User: My target is ribosomal RNA large subunit methyltransferase H from an unclassified Candidatus Peregrinibacteria, and I have a minibinder.

Target sequence: MKIRVVQVGKTKKQEIHDMVEEFLKRLRPFAKIEIIVIQPSPPSKTVTKEKCSEEEGARILKQLNGFALNGFTVAMDERGKEMTSYEFADFLNKFRSSGETLTFVIGGAYGLSENVKAHTDAILSLSKMTFTHEMVRAFLVEQIYRGFCILHKKEYHN

Starting design: GDEDEEEDARLVEYVRRHISVYLDFYPDLSAAEARRALVDKAREKAPERERPRTIELIRETVRELIEERARAAQ

Predicted structure:
């Protein structure tokens, strides 16, 4: 099974980076996970926060348009659909048997543009609460690991 | 040719899985709305030369899937 995570910028907080790497190691038996890093657009005198997310969005969409028609893309946003751990495990399982690539998209510091969210196949929420974009990276890989533990009946989810 | 038939079969399989996932993900979403999203994706991603044939195959596949799901619910 192949999973892609498209993210804006590298993970700068060492503690978050280490947590992500730990779960990526645990995920190796279950899935091939590729991290794709999009160049961020920092705000400046002439570039507002909204403009930054739009520029990042254009780069994200260019990356997603390079994928074949046989992929499924999920934007991460607090206003998306929420799932239980069992629902998320079932969702992952649909791609384990199909051979389709599952791609998750995480915005930069100022979120995903509306255009990106309109062009992904689905929008998923980890919580109605707002998390930093780097924390979303850690939570997402942990939830993916939990999903595979459920599917393989490995002791992790209680 | 044989290559076209093989590509059509892969597309049909993709469409059936995608629409099923979509309808499970959004249970209140109509099948027409799900079809439109996949047609839009095909317009953006399918090679221009194949685009009209690809869109028509998507529409037919979705119609068949909807009919199958309706029969299963009876």

How does it sit?

Model: Every structure and binding effect here is computed, not measured. The binder leans mainly on its first helix. Its Val21 and Phe25 meet a hydrophobic target patch that includes Phe72, Met83, Phe91 and Phe95, with His18, Asp24 and Tyr26 making polar contacts around it. This design is the initial parent sequence.

User: What about mutating the binder's tyrosine 22 to tryptophan and lysine 41 to leucine?

Model: That candidate is a poorer predicted binder, with no reliable placement on the target. Both original residues only graze the target, near its Asp121, so contacts explain little.

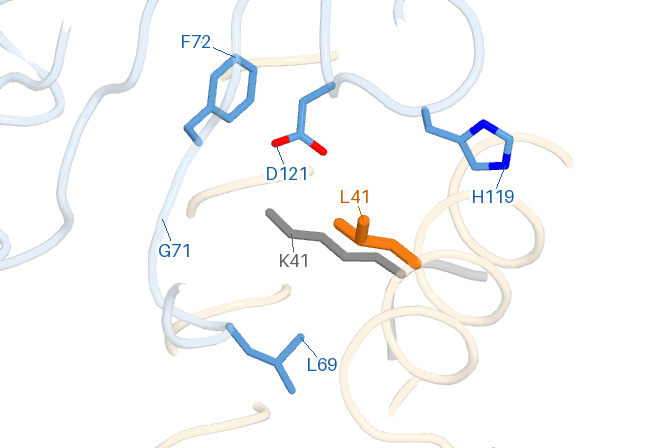
Lysine 41 to leucine near target Phe72 and Asp121, with the old side chain gray, the new orange and target residues blue. Each close-up shows one of several predicted models, with close polar atoms joined by dashes; some don't hold up in repeat predictions, and the text doesn't count them.

User: Tyrosine 22 to isoleucine and lysine 41 to phenylalanine?

Model: Predicted binding is about unchanged, so the parent sequence stays. Ile22 rests against target Phe72 and Phe41 brushes target Leu69, but binder His18 loses its hydrogen bond to target Gly71.

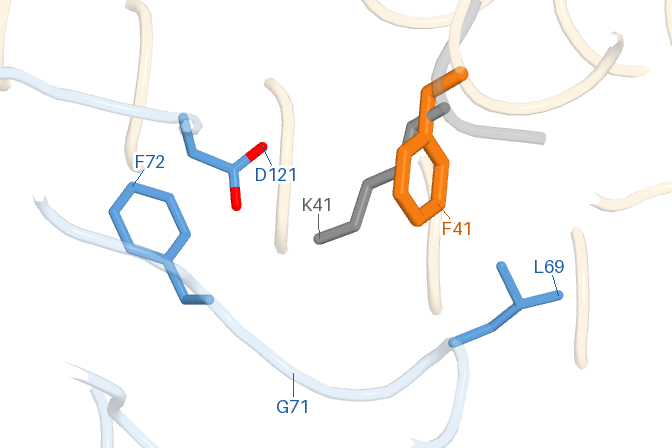
Lysine 41 to phenylalanine near target Leu69 and Asp121.

User: Tyrosine 26 to histidine and glutamate 44 to methionine?

Model: The prediction is roughly level, and neither is kept. His26 gives up tyrosine's contacts with target Ala122 and Ile123, while position 44 shifts from target His119 to Ala118. The new contact may offset the losses.

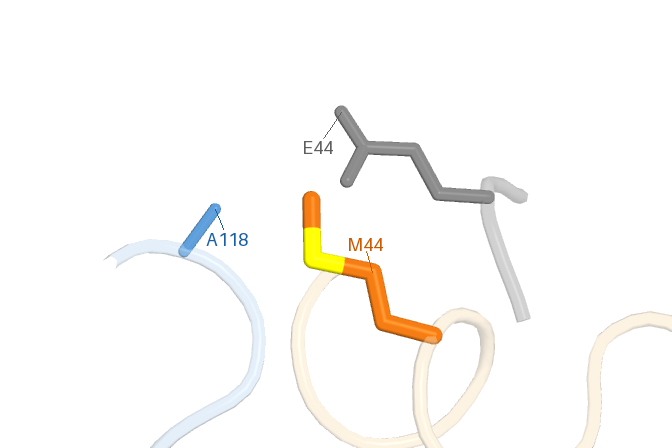
Glutamate 44 to methionine beside target Ala118.

User: Arginine 17 to methionine and lysine 41 to leucine?

Model: This pair comes out behind in the prediction, without a dependable binding position. It removes positive charges near target Glu100 and Asp121, which may matter although both contacts are faint.

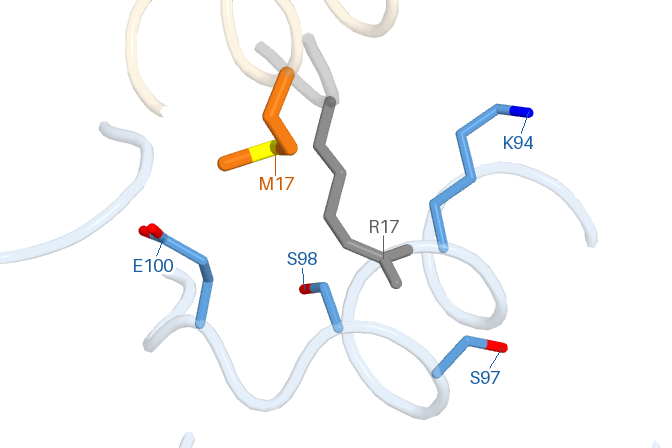
Arginine 17 to methionine near target Lys94 and Glu100.

User: Valine 21 to aspartate and lysine 41 to asparagine?

Model: They are predicted to weaken binding, leaving the placement uncertain. Val21 nestles among target Phe72, Phe91, Lys94 and Phe95, where burying a charge is probably costly, though Asn41 may contribute.

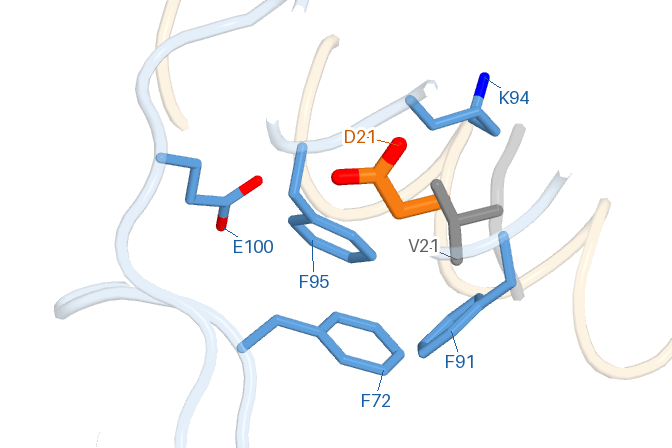
Valine 21 to aspartate among target Phe72, Phe91 and Phe95.

User: Phenylalanine 25 to arginine and glutamate 44 to leucine?

Model: This is a far poorer predicted binder, and no convincing complex emerges. Phe25 lies against target Met83, Phe91 and Leu124, a greasy surface that likely suits arginine badly. Glu44, which touches target His119, changes too.

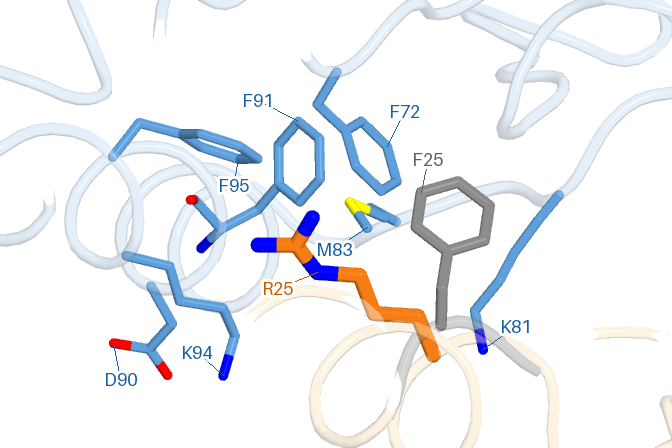
Phenylalanine 25 to arginine near target Met83 and Phe91.

User: Phenylalanine 25 to isoleucine and lysine 41 to tyrosine?

Model: The candidate falls behind in the prediction and has no clear pose. Isoleucine is hydrophobic but may not fill the ring's space; Tyr41's share is unknown.

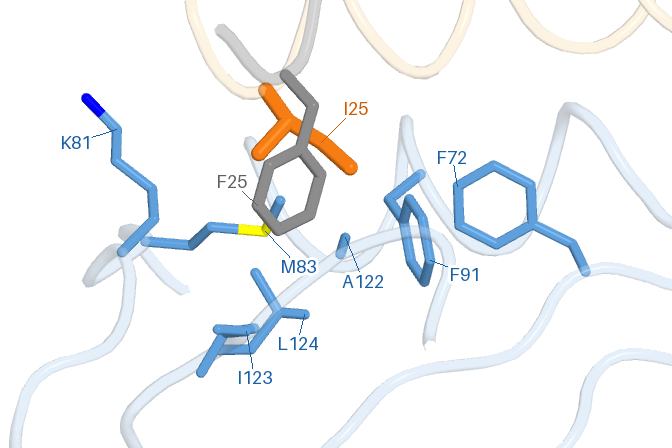
Phenylalanine 25 to isoleucine near target Phe91 and Leu124.

User: Histidine 18 to asparagine and alanine 42 to valine?

Model: Predicted binding weakens, and the docking is unreliable. His18 lies against target Phe72 and hydrogen-bonds to target Glu100 and the Gly71 backbone, a combination the smaller asparagine may not manage. Ala42 has no lasting target contact, but its mutation could also count.

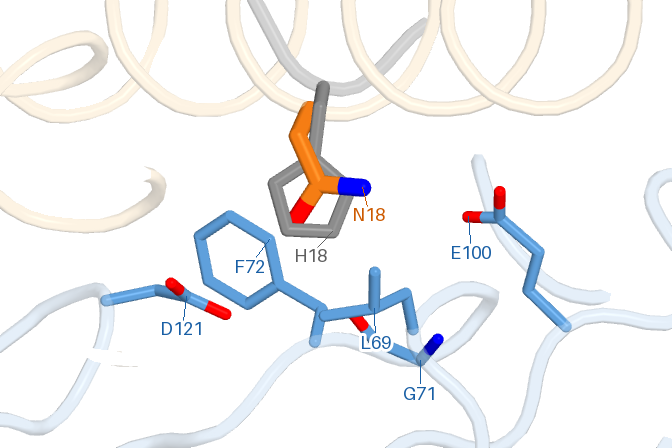
Histidine 18 to asparagine near target Gly71, Phe72 and Glu100.

User: Tyrosine 26 to methionine alone?

Model: It comes out far behind in the prediction, with no trustworthy placement. Tyr26 touches target Ala122 and hydrogen-bonds to the Ile123 backbone. Yet the histidine candidate holds level without those contacts, so an aromatic ring itself may matter.

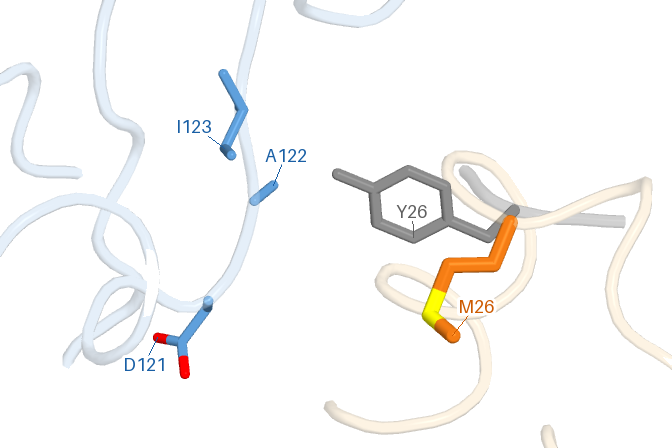
Tyrosine 26 to methionine near target Ala122 and Ile123.

User: Tyrosine 22 to proline and glutamate 44 to methionine?

Model: The result is a poorer predicted binder whose position is unresolved. Tyr22 hardly meets the target and Met44 is tolerated in another pairing, so proline plausibly disrupts the main helix.

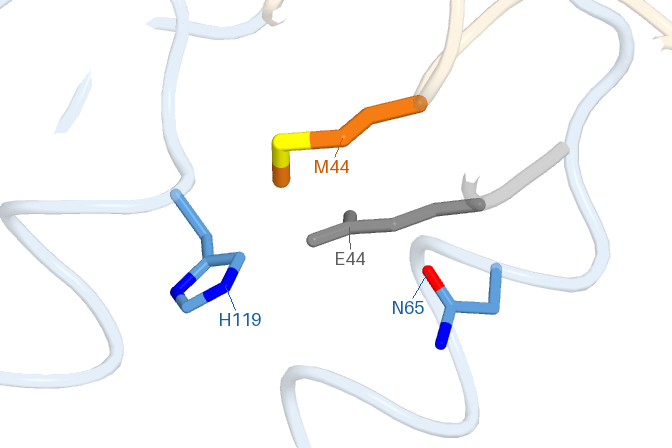
Glutamate 44 to methionine near target Asn65 and His119.

User: Tyrosine 22 to leucine and phenylalanine 25 to glutamine?

Model: Together they are predicted to weaken binding greatly, and no firm pose remains. Replacing the well-packed Phe25 with a polar amide is a likelier cause than changing the peripheral Tyr22.

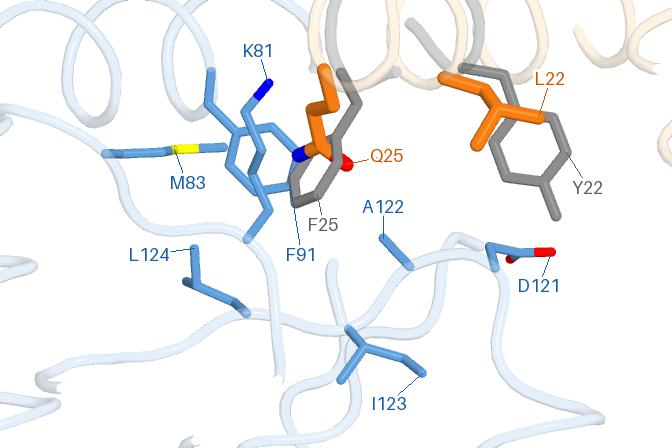
Phenylalanine 25 to glutamine and tyrosine 22 to leucine near target Phe91 and Asp121.

User: Serine 20 to aspartate?

Model: This is a much better predicted binder and becomes the parent sequence. Neither side chain holds a steady target contact, so the effect seems indirect. Binder Tyr14, Lys41 and Glu44 gain contacts with target Asp121, Lys117 and Ala118 respectively, while Phe25 loses a backbone hydrogen bond to target Lys81.

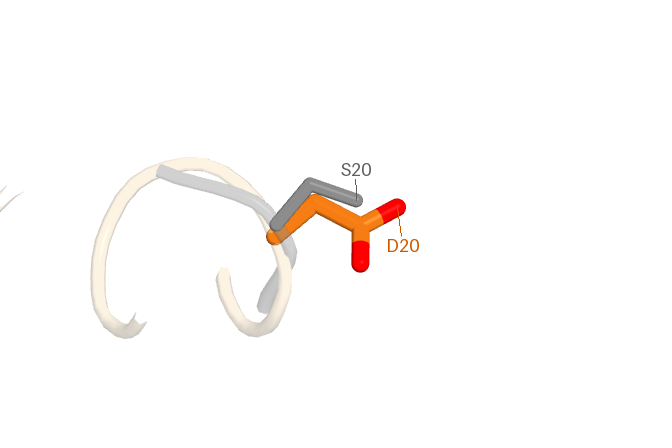
Serine 20 to aspartate, with no target residue close enough to draw.

User: Arginine 51 to valine?

Model: It comes out behind the new parent sequence in the prediction. This third-helix position stays off the target, but binder Lys41, Glu44 and Lys45 lose contacts with target Lys117, Ala118 and His119. Perhaps the second helix shifts.

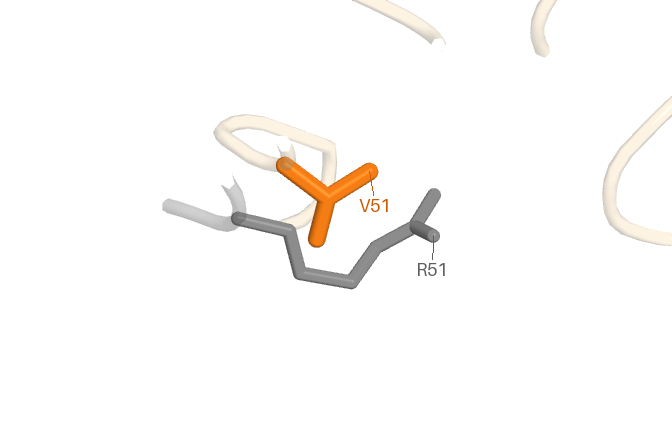
Arginine 51 to valine, with no target residue close enough to draw.

User: Tyrosine 14 to arginine and isoleucine 66 to lysine?

Model: The pair is predicted to strengthen binding, and both carry forward. Position 14 leaves target Asp121 for Asn70 and Glu100, whose negative charge may suit arginine. Binder Arg17 gains packing against target Phe95 and Ser98, and Asp20 forms a salt bridge with target Lys94, though His18 loses its bond to target Gly71. Position 66 stays off the target, but credit cannot be divided.

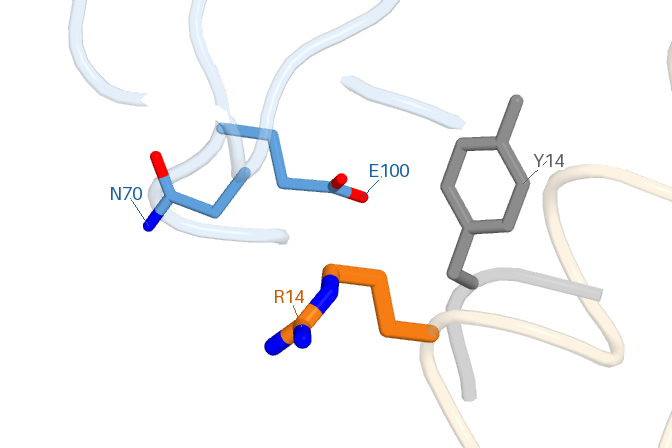
Tyrosine 14 to arginine beside target Asn70 and Glu100.

User: Arginine 14 to tyrosine and phenylalanine 25 to asparagine?

Model: Predicted binding is far weaker, with no credible placement. Arg14's contacts are given up, but earlier parent sequences dock with Tyr14, so a small polar residue replacing Phe25 probably matters more.

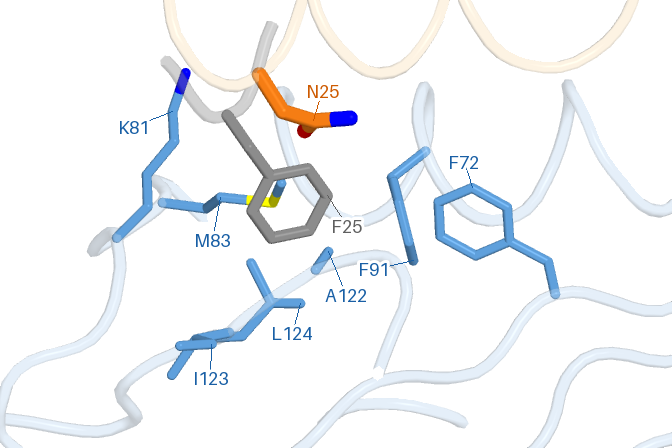
Phenylalanine 25 to asparagine near target Met83 and Phe91.

User: Aspartate 28 to glutamate and arginine 35 to isoleucine?

Model: This candidate comes out ahead in the prediction and becomes the parent sequence. Neither position steadily touches the target, suggesting a change in how the binder sits. Its Arg14 and Val15 engage target Leu69 and His18 regains its bond to target Gly71, while Lys45 lets go of target His119 and Asp121.

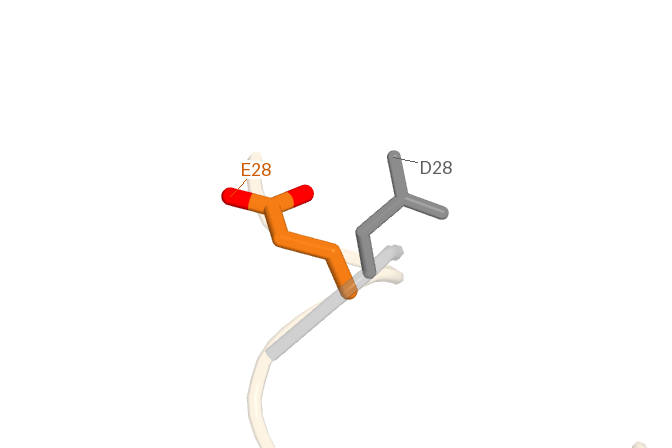
Aspartate 28 to glutamate, with no target residue close enough to draw.

User: Phenylalanine 25 to glycine?

Model: On its own, it makes a far poorer predicted binder with no settled pose. Glycine removes the ring that meets target Phe72, Met83, Phe91 and Leu124, and may also loosen the helix.

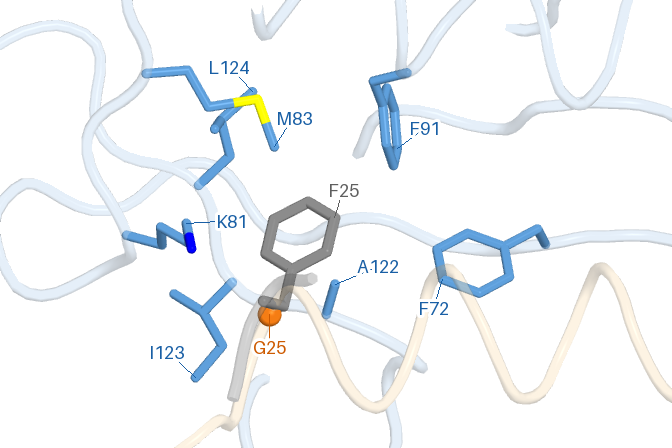
Phenylalanine 25 to glycine near target Phe72, Phe91 and Leu124.

User: Proline 27 to glutamine?

Model: It is predicted to weaken binding sharply. Both residues merely skim target Lys81, but binder His18 trades hydrogen bonds to target Gly71 and Asp121 for one to Glu100, and Arg14 leaves target Asn70. Proline's rigidity may hold the loop in shape.

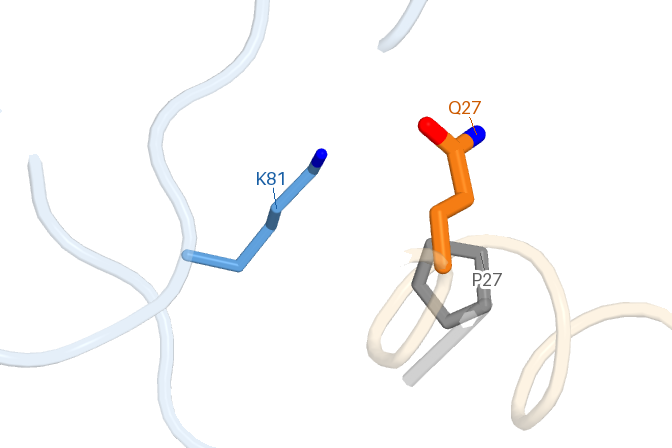
Proline 27 to glutamine beside target Lys81.

User: Tyrosine 26 to glycine?

Model: That lands far behind in the prediction. Gly26 only brushes target Asp121 and Ala122, and the bond to target Ile123 disappears. Despite small gains elsewhere, binder Arg14 and Arg17 lose hydrogen bonds to the target backbone. Again, the ring seems to matter.

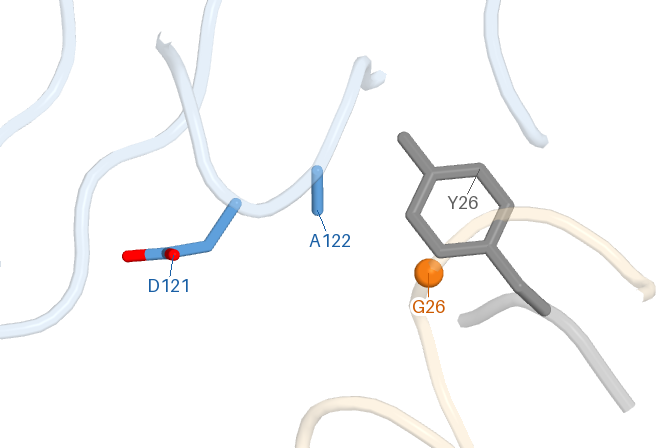
Tyrosine 26 to glycine near target Asp121 and Ala122.

User: Which design is best overall?

Model: The one carrying Arg14, Asp20, Glu28, Ile35 and Lys66. It is a far better predicted binder than the start, with a confidently modelled interface.

Final design: GDEDEEEDARLVERVRRHIDVYLDFYPELSAAEAIRALVDKAREKAPERERPRTIELIRETVRELKEERARAAQ

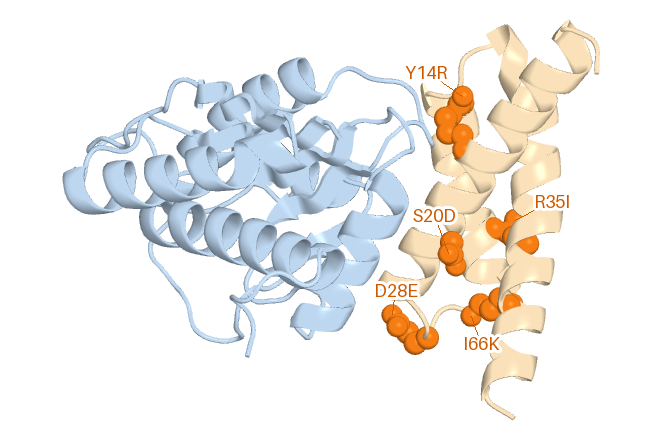
The final complex, with the target pale blue, the binder pale orange and side chains that differ from the start as orange spheres.

User: What does this target want from a binder?

Model: The predictions favor a hydrophobic center, with binder Val21 and Phe25 against the patch around target Phe72 and Phe91, followed by a ring at 26, preferably tyrosine, and proline at 27. Around it they favor complementary charges: binder Arg14 and Arg17 near target Glu100, Asp20 and Asp24 at target Lys94, and Lys41 at target Asp121, though Lys41 appears replaceable. Binder His18 supplies both packing and hydrogen bonds.

They disfavor charged or polar residues in the center, every tested replacement of Phe25, methionine or glycine at 26, and probably proline within the first helix. Binder positions off the interface also deserve care, since mutations there move predicted binding in both directions.